The starting design was an antibody Fv set against a phage-related protein from Nitrobacteraceae. Its heavy chain lay across a patch of strands and the loop beside it, while the third hypervariable loops (CDRs) of both chains met at an arginine-bearing loop. Nothing was measured: all structures and outcomes here came from computational prediction.

Target: MWTYRCYDDGGSLNLWQRWYDATTTAQGSHSSVFDNLEGRDVWKKPYSDILDKKNKIIEIRLTDAAKIEWRVLGFYGTARREFIVVAICNHKQKVYDPADVKKTAVKRKKEIEANPKKALACVRPT

Starting design: VH: EVQLVESGGGLIQPGGSLRLSCAASGFTLSSYEMSWVRQAPGKGLEWVSVITGFGFTRYADSVKGRFTISRDNSKNTLYLQMSSLRAEDTAVYYCARLSSSFSDYWGQGTMVTVSS VL: DIQMTQSPFTLSASVGDRVTITCRASQSINKVLNWYQQKPGKAPKLLIYAASNLQSGVPSRFSGSESGTDFTLTISSLQPEDFATYYCQQSKYYPMTFGQGTKVEIK

Predicted starting complex, target first:
């Protein structure tokens, strides 16, 4: 069973849940994508891919009902079948929004590696 | 029928290099996490390395920087490249398939002896 | 790293005995513990996964249980083919550490 941690950015709700609640057009595709990924031992295309090979950042891909392409960014944890969510962004015509989101994801990964308490247990939004 | 067959073991001097192979049949190797586990003569089992999704790898501290796990999906074969070998690396080396949270299939092992 | 403390190291028993082997994890592993049987010169064989689930083809005399970080493998009535070495392994975290092993010998 896949488990998750989320980068702690200080909010009362984790960043993944906040995005999910604010982005109702993505909720159906998010459910479908994560149901598929959670049924697998190993994550692969088309729903996931490497974002940054050097820093081992993974993107989870979904397209919402409004045709916005979303990316859930994270990395595999030290626990088996653990994915640690560090940022969520959209992607249009090979451009990420926010533009610096790759740097943010890498920075947050390094913060978590230095202090594991910077990532808190979270559950997949529903 | 799932099978895993290791090969490439032998006698090597300290500081030497050796590549172990694990030929997989009956399943697609890239659909599973694959691991190496070793057992020194008369000793217990020791986890060595794993290759996971996207080809990401993890190593035991005792081998980190000296061993490299890899796979060739076209040959359905897992590898362990060992370098800077030490006497304490002397062991039977097993490859194993991980299914969910457990190693459900093991090879028969290949012996590596590191001795002057 | 998670240390797996297995006991006893050696156990002498007779055919028909109830045998209990224990394994303690140094921190929570959320039931992600496996038991393997190994006979001399052979690869390990999975018996129990996720603390209590019997692998296909394993006799029902083998069972596993847990309480917190303490895990138990039980053989309800030891058979001649059960004389072997048994290992626990946590597979929740990397590195996926093993216990030291328990050799079950004929009395």
């Amino acid at each position: 069973m896949w488990t998750y941690r989320c980068y702690d950015d200080g909010g009362s709700l984790n960043l993944w849940q906040r995005w999910y609640d604010a982005t109702t057009t993505a909720q159906g595709s998010h459910s479908s994508v994560f149901d598929n990924l959670e049924g697998r031992d190993v994550w692969k295309k088309p729903y996931s891919d490497i974002l940054d090979k050097k820093n081992k950042i993974i993107e989870i891909r979904l397209t919402d009902a409004a045709k916005i392409e979303w990316r859930v960014l994270g990395f595999y944890g030290t626990a088996r079948r653990e994915f640690i969510v560090v940022a969520i962004c959209n992607h249009k015509q090979k451009v990420y929004d926010p533009a610096d989101v790759k740097k943010t994801a890498v920075k947050r990964k390094k913060e978590i590696e230095a202090n594991p308490k910077k990532a808190l247990a979270c559950v997949r939004p529903t | 029928e799932v099978q895993l067959v290791e090969s490439g073991g032998g006698l090597i001097q300290p500081g030497g290099s050796l590549r172990l192979s694990c030929a997989a049949s009956g399943f697609t190797l890239s659909s599973y996490e694959m691991s190496w586990v070793r057992q020194a003569p008369g000793k217990g089992l020791e986890w060595v390395s794993v290759i996971t999704g996207f080809g990401f790898t993890r190593y035991a501290d005792s081998v980190k920087g000296r061993f490299t796990i890899s796979r060739d999906n076209s040959k359905n074969t897992l590898y362990l490249q060992m370098s800077s070998l030490r006497a304490e690396d002397t062991a039977v080396y097993y490859c194993a398939r991980l299914s969910s949270s457990f190693s459900d299939y093991w090879g028969q092992g290949t012996m590596v002896t590191v001795s002057s | 790293d998670i240390q797996m403390t297995q006991s006893p190291f050696t156990l002498s028993a007779s055919v028909g005995d109830r045998v209990t082997i224990t394994c303690r994890a140094s921190q929570s592993i959320n039931k992600v513990l496996n038991w393997y049987q190994q006979k001399p010169g052979k690869a390990p064989k999975l018996l129990i996964y996720a603390a209590s689930n019997l692998q296909s083809g394993v006799p029902s005399r083998f069972s596993g249980s847990e309480s917190g970080t303490d895990f138990t493998l039980t053989i309800s009535s030891l058979q001649p083919e059960d004389f072997a070495t048994y290992y626990c392994q946590q597979s929740k975290y990397y590195p996926m550490t093993f216990g030291q092993g328990t050799k079950v010998e004929i009395k």

Binder residues carry H: or L: for the heavy or light chain, and target residues have no prefix. Numbering is sequential along each chain, rather than by an antibody scheme.

In CDR-H2, H:Phe54 and H:Phe56 rested on a surface formed by Ile50, Ile58 and Tyr76. H:Ser31 hydrogen-bonded to Lys44, and H:Ser100 to Asp41. Arg80 made a salt bridge with H:Glu33, and CDR-L3 ran along Thr78 to Arg80, forming backbone hydrogen bonds. Each trial was compared with the baseline, the best design up to that point.

The first trial, H:F56Y + H:S101N, was predicted to be severely damaging. H:Phe56 had lain against Ile50, Lys56, Ile58 and Tyr76, while H:Ser101 only grazed Arg80. The variant could not be placed reliably on the target, so its contacts could not be read and neither swap could be singled out.

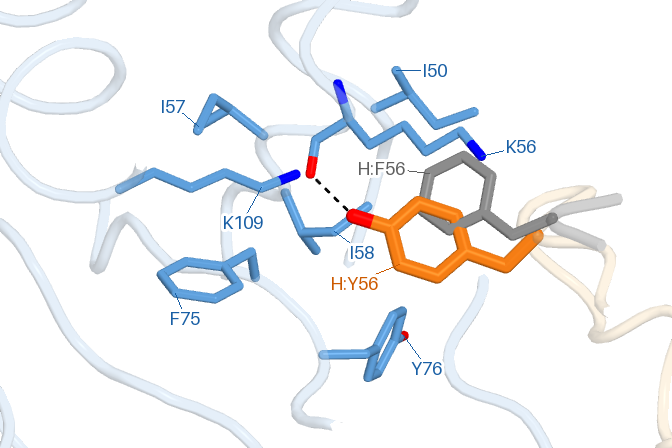
H:F56Y near Ile50, Lys56, Ile58 and Tyr76, with the old side chain gray, the new one orange and target residues blue. These views use one predicted model apiece and draw its polar contacts as dashes; a bond that most other predictions lack is treated as absent in the text.

H:S30D gave a predicted gain. The serine in CDR-H1 had merely brushed Val42 and Lys44, whereas aspartate formed a salt bridge with Lys44. Supplying an opposite charge where there had been little contact was the likely benefit, and this design became the baseline.

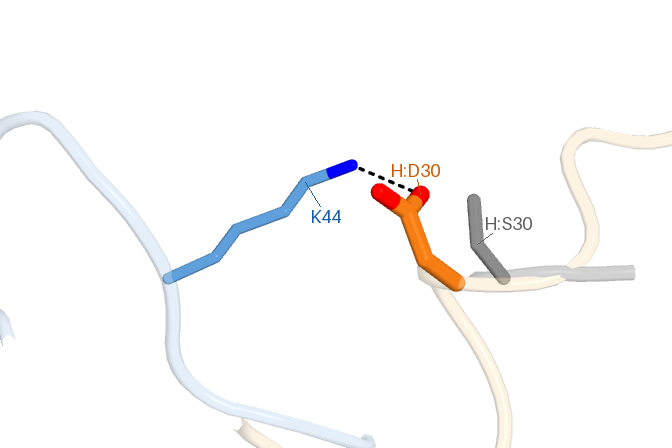
H:S30D beside Lys44.

H:F54Y was far inferior by the score. Tyrosine kept much of the phenylalanine's packing and added hydrogen bonds to Ser48 and the Asp49 backbone, but it lost contact with Lys44 and Tyr76. The hydroxyl may have shifted the ring out of a snug seat, at a cost the new bonds did not repay.

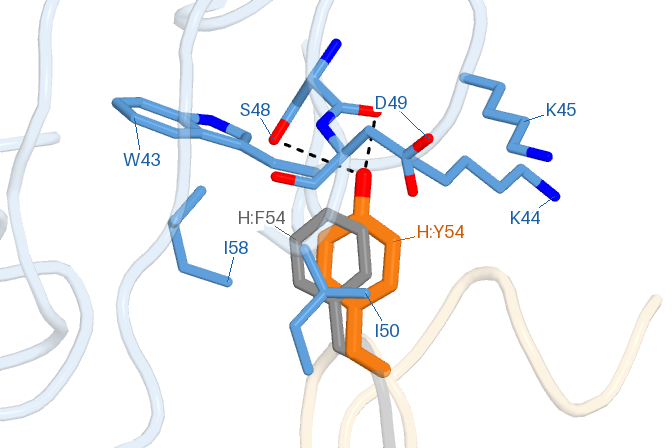
H:F54Y among Trp43, Lys44, Ser48, Asp49, Ile50 and Ile58.

L:K92W brought a large predicted loss. This CDR-L3 position kept its backbone hydrogen bond to Arg80, and the tryptophan also leaned on Ala79. These contacts did not explain the result.

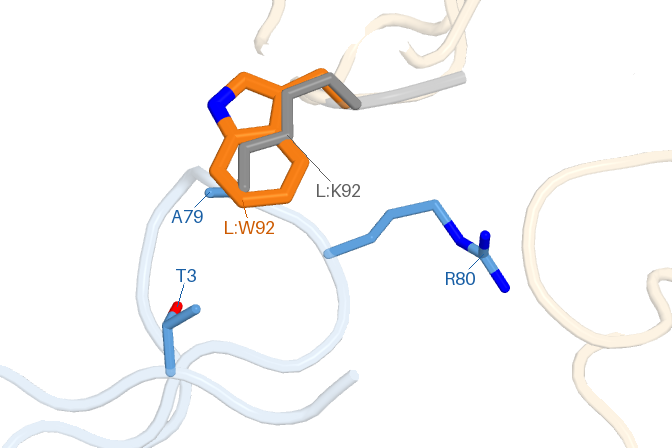
L:K92W near Ala79 and Arg80.

H:S101D was predicted to be advantageous and was carried forward. The serine in CDR-H3 had no consistent partner, while aspartate came within reach of Arg80 and Arg81. Contact was light, but a negative charge near these arginines plausibly helped.

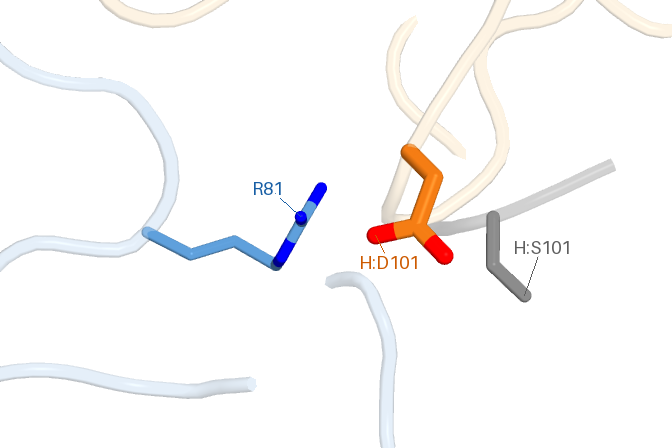
H:S101D beside Arg81.

The next trial, H:S31D + H:F54H + H:L98V + H:S100G, was superior by the score and became the baseline. H:Asp31 turned a hydrogen bond with Lys44 into a salt bridge. H:His54 stayed against the strands, including Tyr76, and hydrogen-bonded to Ser48, Tyr76 and the Trp43 backbone. Histidine can form such bonds from within its ring, without tyrosine's extra length.

In CDR-H3, H:Val98 remained at the fringe of the interface, and the backbone of H:Gly100 bonded to Arg80 as well as Asp41. H:Asp101 also made a salt bridge with Arg80 in this design. The gain belonged to the swaps as a group.

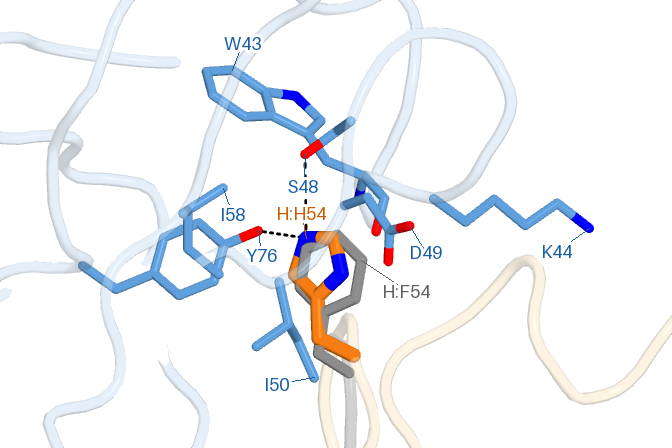
H:F54H among Trp43, Ser48, Asp49, Ile50, Ile58 and Tyr76.

H:D101G was predicted to be highly damaging. The salt bridge to Arg80 disappeared, leaving only a glancing contact. Together with the earlier gain over serine, this suggested that the acid mattered, although glycine may also have loosened the loop.

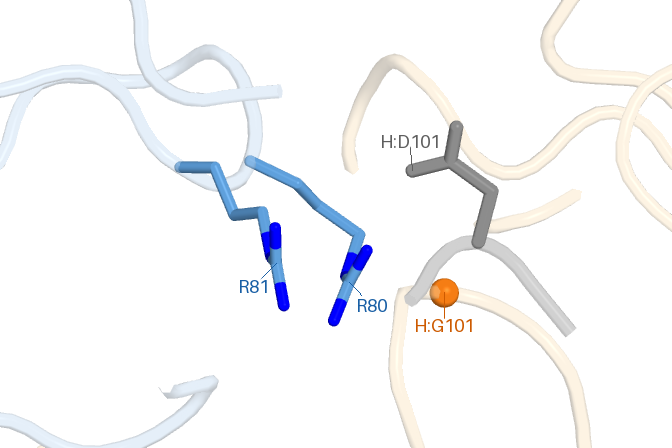
H:D101G near Arg80 and Arg81.

With H:H54Y came a predicted loss. Tyrosine bonded to the backbone of Ser48 and Asp49, but gave up histidine's hydrogen bonds to Trp43 and Tyr76, along with its packing against Tyr76. Tyrosine had now trailed both phenylalanine and histidine, each time losing Tyr76, which suggested it was too long for this site.

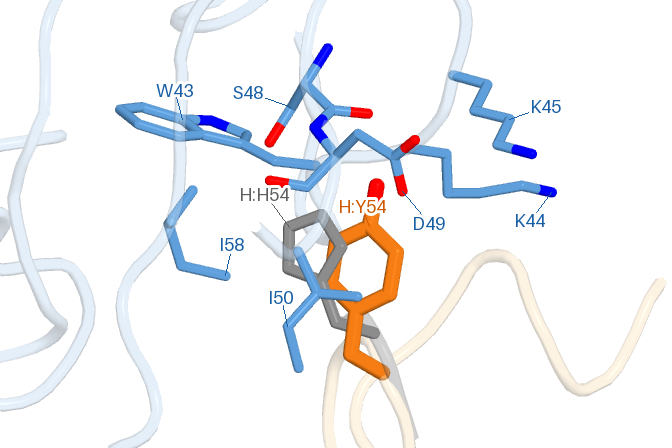
H:H54Y among Trp43, Ser48, Asp49, Ile50 and Ile58.

H:D30E + H:T57A + H:D101K + L:Y94W fell far below the baseline by the score. H:Glu30 preserved the salt bridge to Lys44, the H:Ala57 backbone bonded to Lys56, and L:Trp94 lay against Thr78 and Arg80. H:Lys101, however, replaced a salt bridge with a positive charge near Arg80. That reversal was a reasonable suspect, though it was not tested alone.

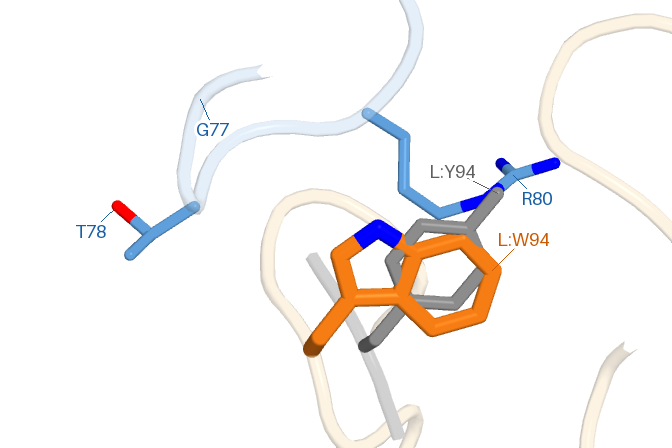
L:Y94W beside Gly77, Thr78 and Arg80.

H:G53S produced a large predicted loss. The glycine had sat lightly against Val42, Trp43 and Tyr76, and with serine the complex had no dependable arrangement. There may have been no room for a side chain, or CDR-H2 may have needed a backbone shape that glycine adopts more easily.

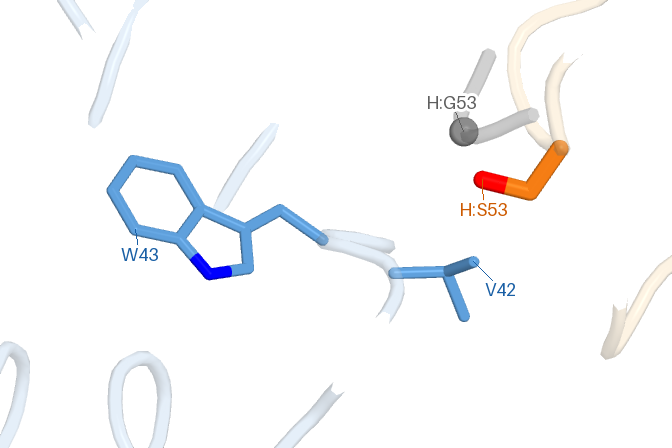
H:G53S near Val42 and Trp43.

H:H54V + H:F56E + H:G100W + L:K92E was predicted to be very damaging. Valine lacked histidine's side-chain hydrogen bonds and no longer reached Ile50 or Ile58. H:Glu56 also lost Ile50 and put a charge against a largely hydrophobic surface, while H:Arg58 ended up near the like-charged Lys56. H:Trp100 spread over Gly39 to Asp41 and Arg81, and L:Glu92 kept the backbone bond to Arg80. Poorer coverage of the strands may have outweighed the added contacts, but the effects could not be separated.

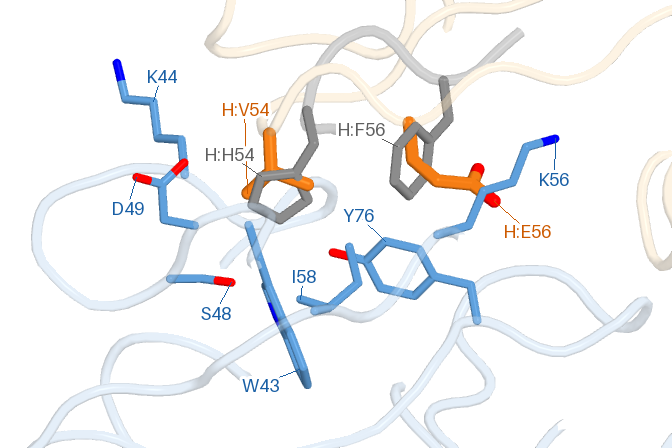
H:H54V + H:F56E near Trp43, Ser48, Asp49, Lys56, Ile58 and Tyr76.

H:Y32F + H:T52P + H:D101R + L:Y94N was also markedly inferior by the score. H:Phe32 stayed peripheral, H:Pro52 lost threonine's faint contact with Val42, and L:Asn94 hydrogen-bonded to Arg80. H:Arg101 traded the salt bridge for bonds to the backbone of Met1 and Arg80, and H:Arg58 lost its bond to Gly77. Either the charge reversal or a proline distorting CDR-H2 could have contributed.

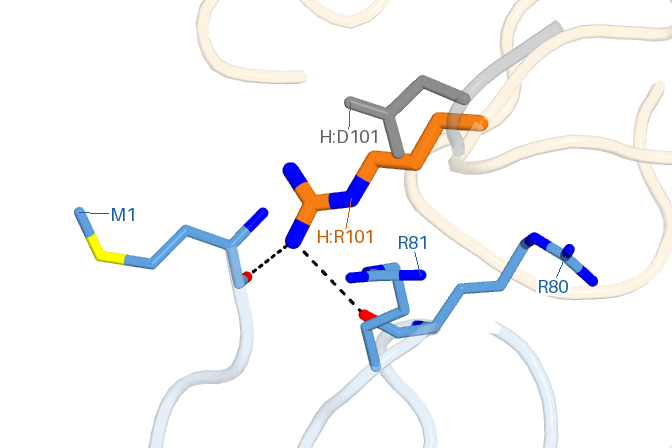
H:D101R near Met1, Arg80 and Arg81.

H:V98F was predicted to be tolerated, with no real change, so valine stayed. Phenylalanine pressed against Arg80 where valine had hardly reached it, and H:Tyr32 settled against Asp41. The position evidently had room for a ring but gained little from one.

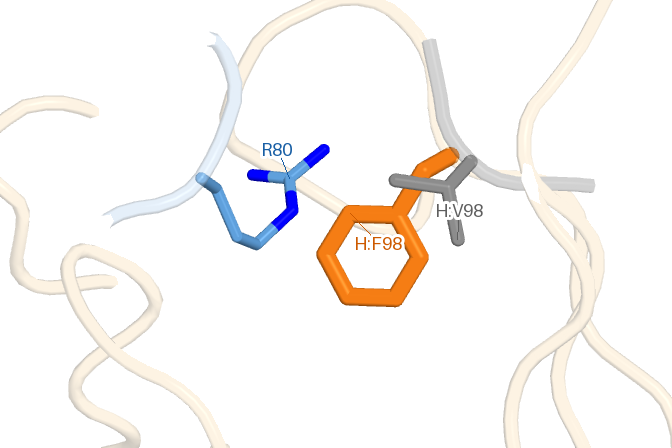
H:V98F beside Arg80.

L:Y94D led to a predicted loss. Tyrosine had rested against Arg80; aspartate kept contact, formed a salt bridge with it and made a backbone bond to Thr78. Meanwhile, H:Asp101 lost its own bridge to Arg80. The design may thus have exchanged one charged partner for another while giving up an aromatic face that suited the arginine.

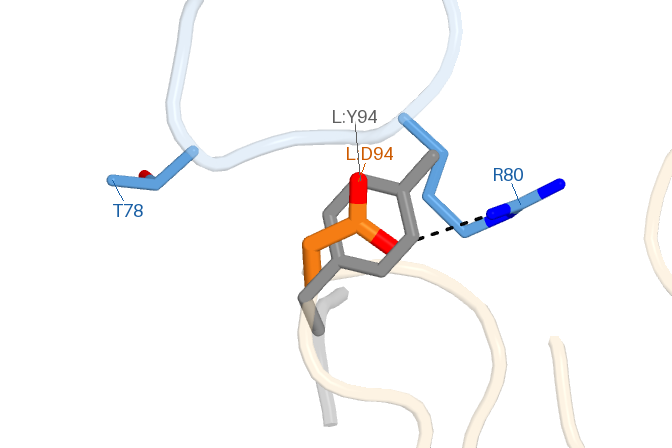
L:Y94D beside Thr78 and Arg80.

H:T52I + L:S91E was predicted to be advantageous and became the baseline. Threonine had only skimmed Val42, whereas isoleucine sat against Tyr76, extending the hydrophobic contact made by CDR-H2. L:Glu91 lost the backbone bond that serine had made to Arg80 and was left in light contact. H:Asp101 again lost its bridge to Arg80, but in this design paired with Arg81. The new packing was a plausible source of the gain, though neither swap was isolated.

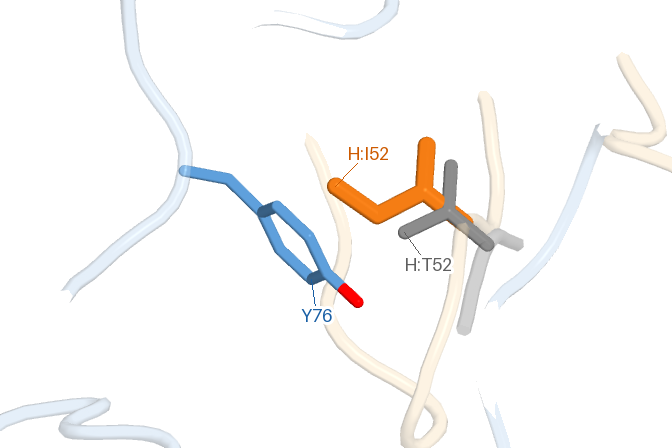
H:T52I beside Tyr76.

L:Y93I was about level with the baseline by the score and was not kept. Isoleucine rested on Ala79 as tyrosine had, and L:Tyr94 came into contact with Ala79 too. This small nonpolar contact apparently did not require an aromatic ring.

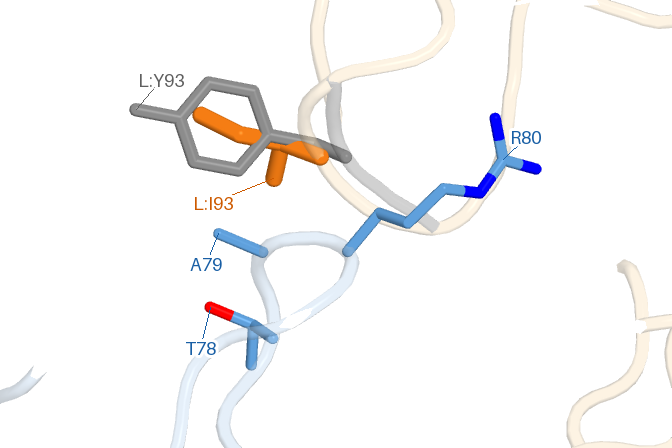
L:Y93I near Thr78, Ala79 and Arg80.

The best design overall carried H:S30D + H:S31D + H:T52I + H:F54H + H:L98V + H:S100G + H:S101D + L:S91E. It was far superior to the start by the score, and its interface was predicted with confidence.

Final design: VH: EVQLVESGGGLIQPGGSLRLSCAASGFTLDDYEMSWVRQAPGKGLEWVSVIIGHGFTRYADSVKGRFTISRDNSKNTLYLQMSSLRAEDTAVYYCARVSGDFSDYWGQGTMVTVSS VL: DIQMTQSPFTLSASVGDRVTITCRASQSINKVLNWYQQKPGKAPKLLIYAASNLQSGVPSRFSGSESGTDFTLTISSLQPEDFATYYCQQEKYYPMTFGQGTKVEIK

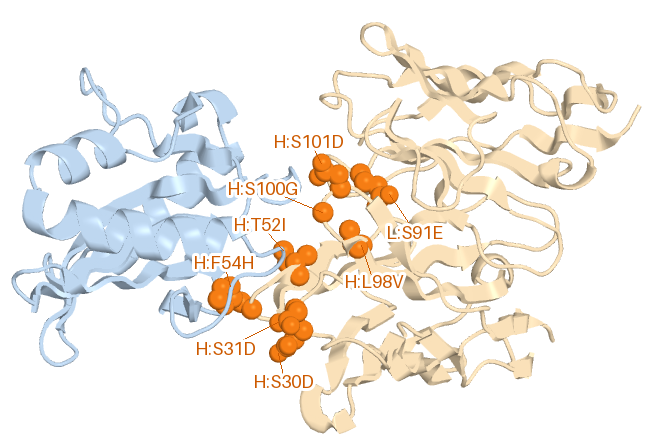
The whole final complex, with the target pale blue, the binder pale orange and side chains that differ from the start shown as orange spheres.

For this target, the predictions favored acidic side chains facing its basic loops: H:Asp30 and H:Asp31 at Lys44, H:Glu33 at Arg80, and H:Asp101 near Arg80 and Arg81. Of these, the acids at H:30 and H:101 had support from single swaps. Every design that replaced H:Asp101, whether with glycine or a basic residue, fared much worse.

On the strands around Ile50, Ile58 and Tyr76, they favored close, mostly hydrophobic coverage, with isoleucine at H:52, histidine at H:54 and phenylalanine at H:56, although the first two arrived alongside other swaps. Along the Thr78 to Arg81 loop, the best design used backbone hydrogen bonds from CDR-L3 and H:Gly100, with L:Tyr94 and L:Met96 against Arg80. H:98 and L:93 each accepted an alternative hydrophobic side chain.

The swaps to avoid were serine in place of H:Gly53, tyrosine at H:54, tryptophan at L:92 and aspartate at L:94. The last three each added a contact and still brought a predicted loss, so a new interaction had to be weighed against the fit around it.